User: The target is a Rieske domain-containing protein from the Terrabacteria group: MTRRVDVAGLDEVEPGTMKMVQVGGDNILLVNLHGEVRAFQGICSHEYFELDRGFLTGDTLTCALHLSRFDLETGDALDPPAEEPLVRYPVVVEDGRVVLELPEGPIPYNG

The starting design is an 80-residue minibinder: SRREVRRVLRQFRNMKEVFVELAEEEKEEQGHVPDEDVDRRERVTRDFFDHYRRQNGGRADPAVERAYEEFLAALERFLQ

Structure prediction before any mutation:
Amino acid sequence: MTRRVDVAGLDEVEPGTMKMVQVGGDNILLVNLHGEVRAFQGICSHEYFELDRGFLTGDTLTCALHLSRFDLETGDALDPPAEEPLVRYPVVVEDGRVVLELPEGPIPYNG
Amino acid sequence: SRREVRRVLRQFRNMKEVFVELAEEEKEEQGHVPDEDVDRRERVTRDFFDHYRRQNGGRADPAVERAYEEFLAALERFLQ
């Protein structure tokens, strides 16, 4: 079973930017890649660090702590020390709102 | 565009703030910032600026270039 959670206005996440949102106690990172909003786990899969404190280079996110890089098309880890991908969550944009489709119960994440 | 320049400048500022914070913690805990970490942080900063330039026909807005040069100089100072 999935649930839909309205987390932000589309205007809050401009192309080439990212925004951390909270769903319950869980961090979820929104990233706008070329007009398409995607959602990933908000914490690095290697070690606890908020990914909105990292930086975007094209389609790549770099965690600032140990500089693990992630491909934002897939979530895949590109460089050590991270080895596990960022979990990606389904996003629907409706009426100018960013809506996540999340499981009932605990939100899955790696790390 | 001016919006793109502001976005890039904001990202440089955020990178600097995080890297300075980490360097202060490393100096407090270890007495210095490890050379390996300085090198990696410099490389990431250069990669970001190079990517920005590639997206802009190989050129850089003077404000972005100035911010990049100032940021690299700040990183070098934290080696000391």

Where do they meet?

Model: Binder helices 1 and 2 cover a hydrophobic patch formed by the target's Phe55, Leu56 and Leu67, on strands, and Leu65, in a loop. Target Arg53 adds a positive charge nearby. Every structure and outcome here reflects a computed picture of the interface, and none is an experimental measurement.

User: What happens with F19L and V44M together?

Model: Predicted binding is about unchanged, so the starting design remains the current lead. On binder helix 1, Phe19 rests against target Phe55 and Leu67, whereas Leu19 has no lasting partner. On helix 2, Met44 keeps valine's contact with target Leu67 and also reaches Arg69. Binder Arg41 gains hydrogen bonds to the target backbone, so gains may offset losses.

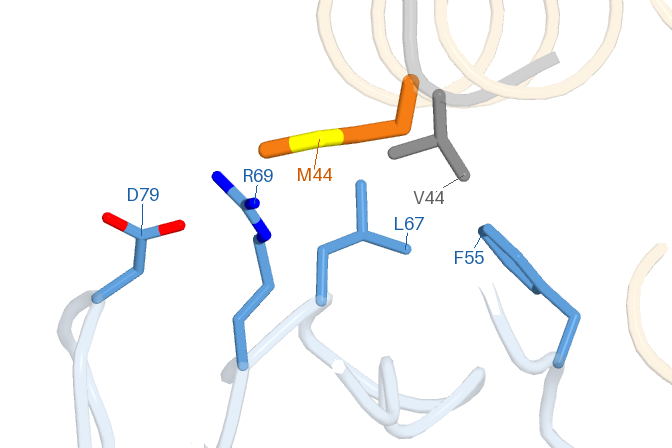
V44M near target Phe55, Leu67 and Arg69, with the old side chain gray, the new one orange and target residues blue. Each close-up shows one of several predicted models, with close polar atoms joined by dashes; the description keeps to bonds found in a majority of the models.

User: And R10H, on helix 1?

Model: It ranks about the same and is not kept. Neither arginine nor histidine here consistently touches the target.

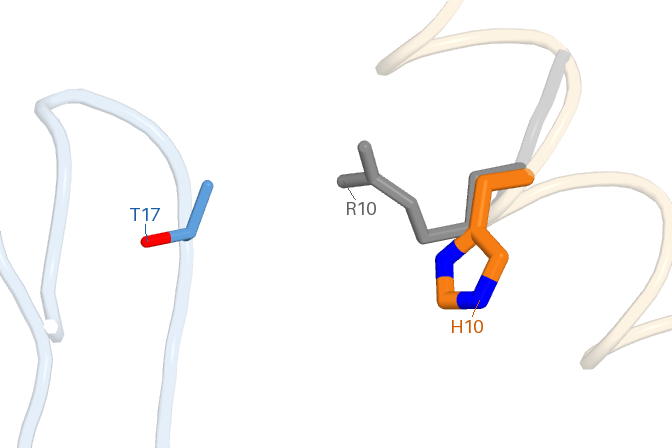
R10H beside target Thr17.

User: How about R40T with R41Y?

Model: The pair is predicted to weaken binding. Both helix 2 arginines only graze the target, around Leu65, His66 and Leu67, yet the new design cannot be placed reliably. Losing two charged, flexible side chains may matter, but neither substitution can be singled out.

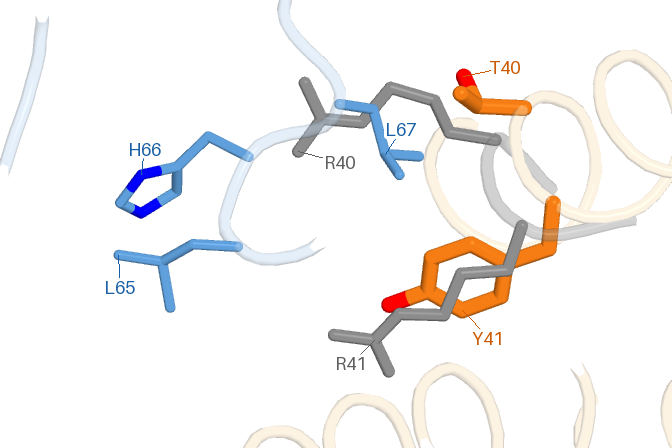
R40T and R41Y with target Leu65, His66 and Leu67.

User: What do Q11H and V44I do?

Model: That design ranks far lower. In the current lead, binder Gln11 lies against target Leu56 and hydrogen-bonds to its backbone, while binder Val44 meets target Leu67. The variant has no dependable bound arrangement. Histidine may miss the hydrogen bond, or isoleucine may crowd the interface, or both.

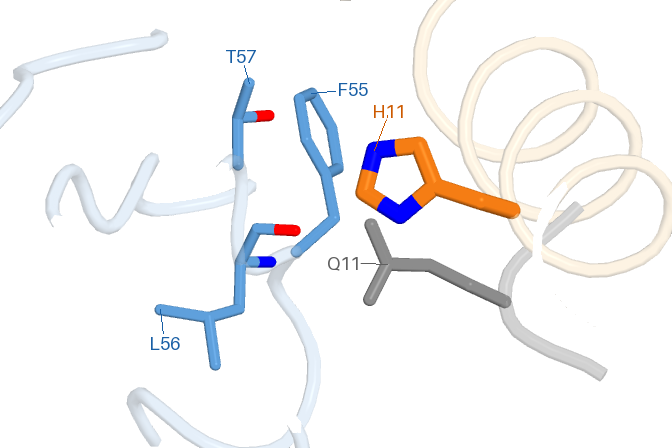
Q11H with target Phe55, Leu56 and Thr57.

User: Does A74G, on helix 3, matter?

Model: The modelled interface fares about the same, and the current lead stays. Neither residue engages the target, and glycine's usual cost to a helix does not show in the ranking.

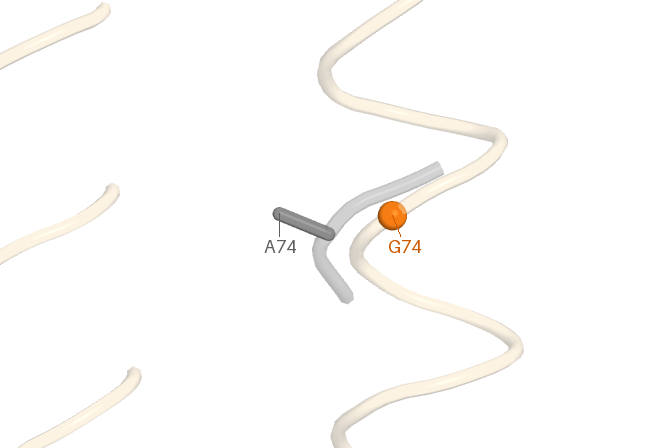
A74G, with no target residue close enough to draw.

User: What about V44L alone?

Model: It is computed to be unfavorable. Binder Val44 sits against target Leu67, but with leucine the binder's placement becomes uncertain. A larger branched side chain may fit poorly here. Methionine was tolerated, but it is unbranched and flexible, and it came with a smaller residue at binder position 19.

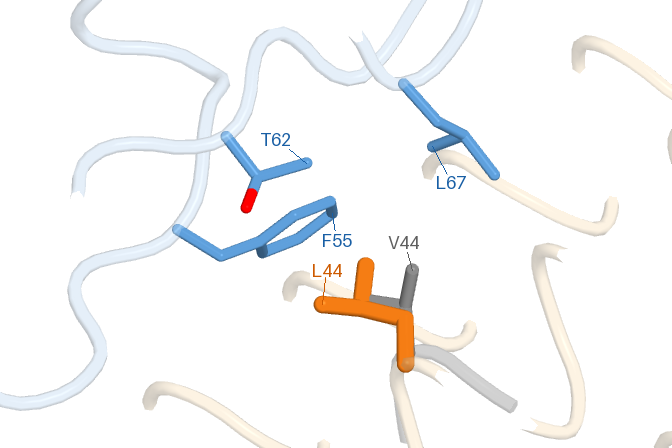
V44L with target Phe55, Thr62 and Leu67.

User: And M15A, on helix 1?

Model: Predicted binding holds level, and the substitution is not carried forward. Alanine still touches target Phe55, as methionine does. Binder Glu21 loses its salt bridge to target Arg53, while binder Arg7 gains one to target Glu14, possibly an even trade.

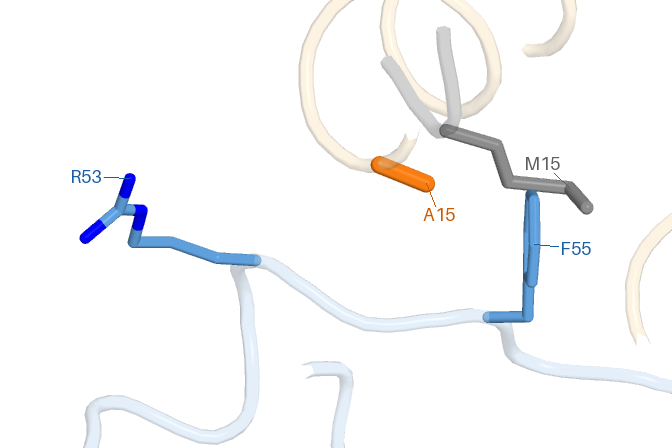
M15A with target Arg53 and Phe55.

User: What does V44A do?

Model: It is predicted to strengthen binding greatly, and this design becomes the current lead. Alanine keeps valine's contact with target Leu67, and binder Phe19 now also reaches target Ala64, although contacts with target Gly16 and Gly58 drop away. A smaller side chain may let the helices settle better onto the patch. Alanine also suits a helix better than the beta-branched valine.

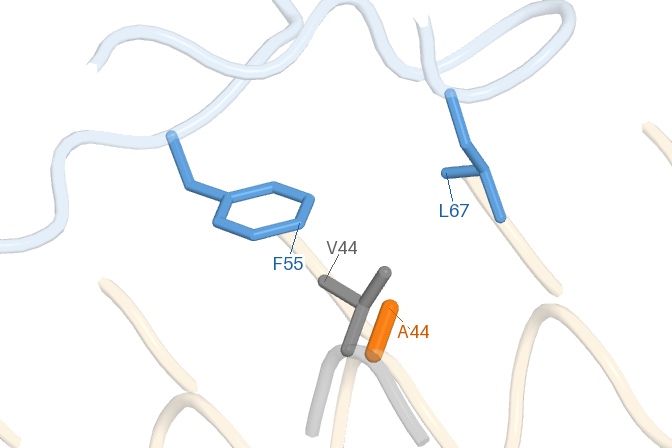
V44A with target Phe55 and Leu67.

User: With Ala44 in place, how does R3N fare?

Model: It ranks level with the current lead and is not kept. Binder Arg3, early in helix 1, forms a salt bridge with target Glu14, and asparagine makes no lasting contact. The bridge seems dispensable, as charge pairs exposed to water often are.

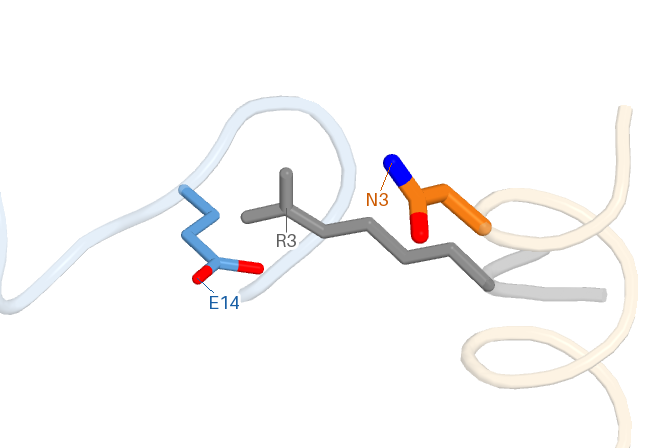
R3N with target Glu14.

User: What about V18I with L22R, both on helix 1?

Model: The modelled interface deteriorates sharply. Binder Ile18 sits more fully against target Phe49, Arg53 and Ala64 than valine does. However, binder Leu22 covers target Phe49 and Leu65, whereas Arg22 only skims Leu65 and His66. The binder's Gln11 hydrogen bond and Glu21 salt bridge also vanish. Placing a charge on a hydrophobic surface is a plausible cause, though isoleucine could contribute.

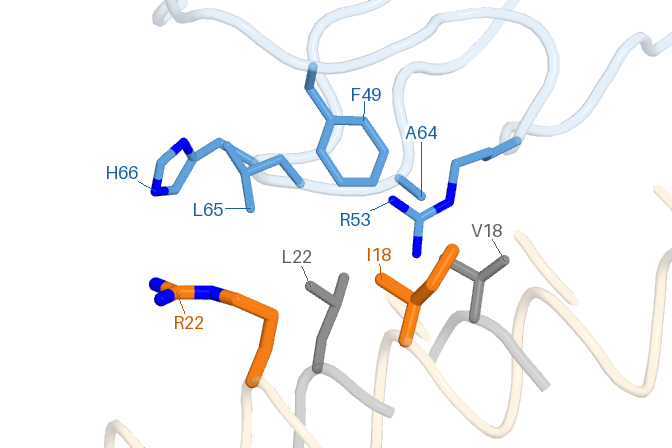
V18I and L22R with target Phe49, Arg53, Ala64, Leu65 and His66.

User: And F19I with A44W?

Model: Predicted binding is much reduced. Binder Phe19 and Ala44 both lean on target Leu67, with the phenylalanine also touching Phe55 and Ala64, and their replacements yield no trustworthy placement. Rigid, bulky tryptophan probably overfills a spot that suits alanine, but its effect cannot be separated from losing the ring at position 19.

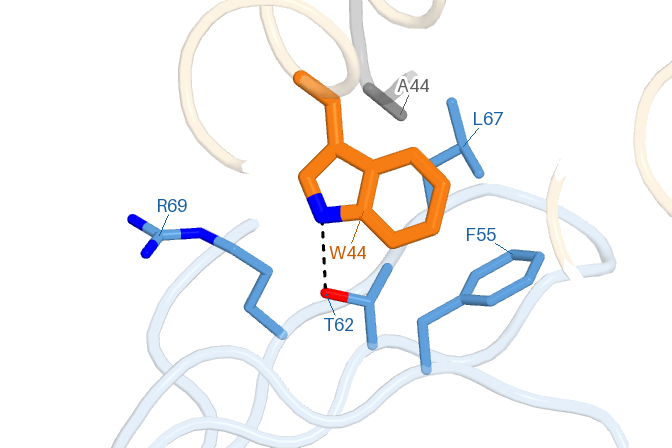
A44W with target Phe55, Thr62, Leu67 and Arg69.

User: How does D37V, on helix 2, compare?

Model: It ranks lower. Neither side chain holds a target contact, so the effect looks indirect. Binder Phe19 loses its contacts with target Phe55, Ala64 and Leu67, and new ones from binder Asn14 and Met15 apparently fail to compensate.

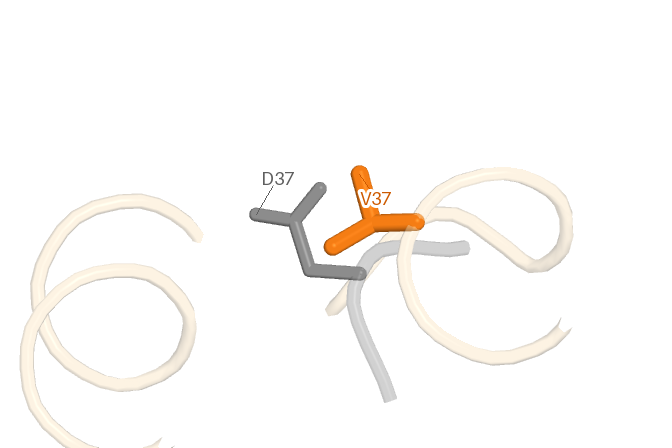
D37V, with no target residue near enough to show.

User: What happens with E21H and R40L?

Model: Together they are computed to be strongly unfavorable. Binder Glu21, on helix 1, pairs with target Arg53, while the mostly neutral histidine hardly reaches it. Binder position 40 only brushes target Leu67 either way, and binder Arg7 leaves target Thr17. The lost salt bridge may contribute, but the M15A design lost it without penalty, and Arg40 was also replaced in an earlier unfavorable pair.

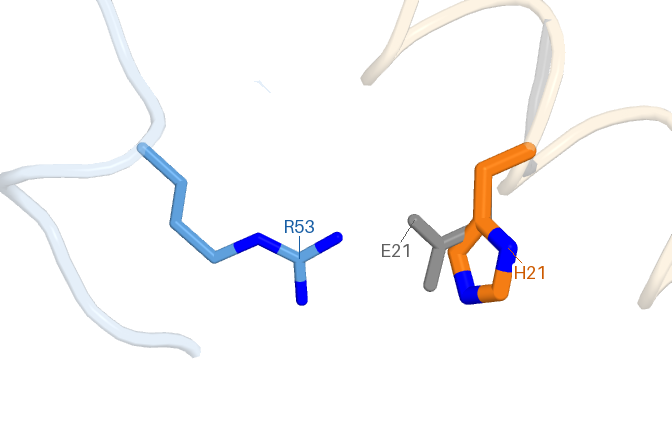
E21H with target Arg53.

User: And F12L with Q55E?

Model: Predicted binding is improved, and both join Ala44 in the current lead. Binder positions 12, on helix 1, and 55, on helix 2, have no persistent target contact before or after. Elsewhere, binder Arg7 gains contact with target Gly16, and binder Leu22 with target Ala64. The helices may settle differently, but the contacts do not reveal which substitution helps, or how.

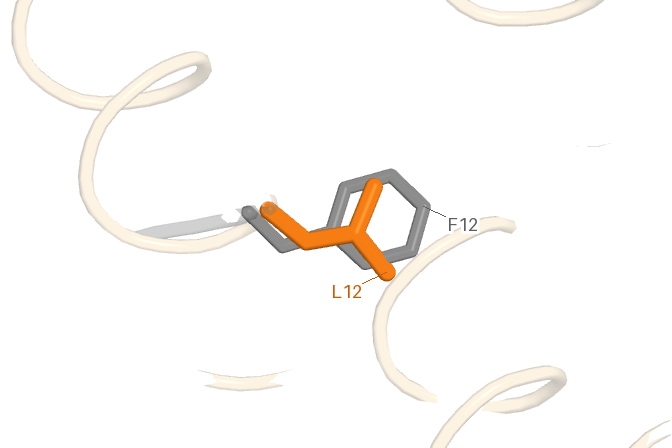
F12L, with no target residue within drawing range.

User: What does F71V, on helix 3, do?

Model: The modelled interface improves, making this the current lead. Neither residue engages the target directly. Yet binder Asn14 now hydrogen-bonds to the backbone of target Arg53 and Gly54, and target Phe55 gains binder Phe48 as a partner while losing Gln11. Less bulk on helix 3 may let the other two helices adjust.

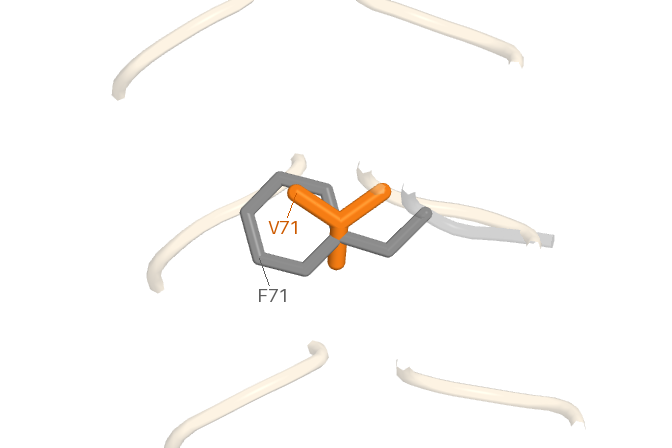
F71V, with no target residue close enough to appear.

User: How about R41S with F48L, on helix 2?

Model: This design ranks lower and is not kept. Binder Leu48 still meets target Phe55, and Ser41 grazes only target Leu67, where arginine also grazes Leu65. The binder shifts and, despite some new contacts, loses the hydrogen bonds from its Gln11 to target Leu56 and from its Asn14 to target Gly54. Those losses may explain the drop, with either substitution possibly responsible.

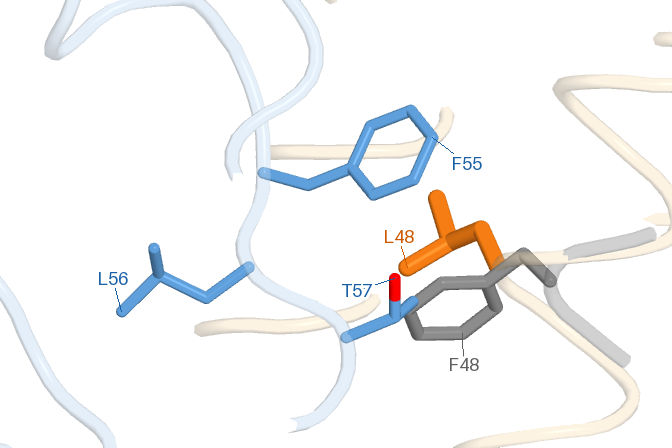
F48L with target Phe55, Leu56 and Thr57.

User: Which design is best overall?

Model: The one carrying F12L, V44A, Q55E and F71V ranks far higher than the start, and its interface is predicted with confidence. Its sequence is: SRREVRRVLRQLRNMKEVFVELAEEEKEEQGHVPDEDVDRRERATRDFFDHYRRENGGRADPAVERAYEEVLAALERFLQ

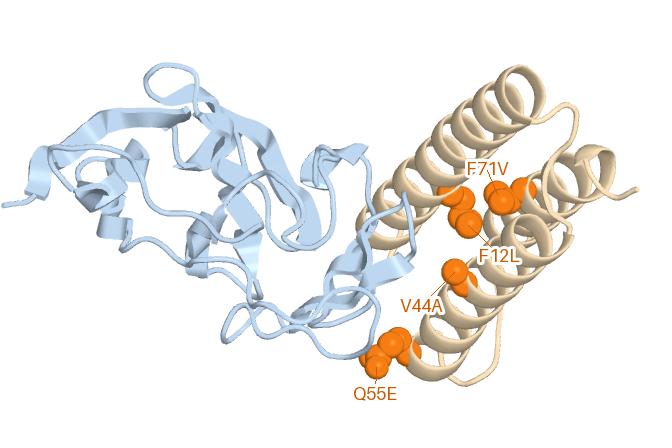
The whole final complex, with the target pale blue, the binder pale orange and side chains that differ from the start as orange spheres.

User: What does this target want from a binder?

Model: The predictions favor a hydrophobic center, with binder Met15 and Phe48 on target Phe55, binder Phe19 on target Ala64 and Leu67, and binder Leu22 on target Phe49 and Leu65. The clearest preference is for small alanine at binder position 44, facing target Leu67. Position 15 also tolerates alanine, at least in the starting design.

Around that center, the favored design has amide side chains, Gln11 and Asn14, that hydrogen-bond to the target backbone, and an acidic Glu21 opposite target Arg53. Binder Arg7 and His51 extend the footprint to target Pro15, Thr17 and Thr57. Away from the interface, the predictions favor binder Val71, and Leu12 together with Glu55.

They argue against leucine at binder position 44 and valine at 37. Less certainly, because these substitutions came in pairs, they also discourage tryptophan or isoleucine at 44, a charge at 22, and replacing the binder's Gln11, Glu21, Arg40, Arg41 or Phe48.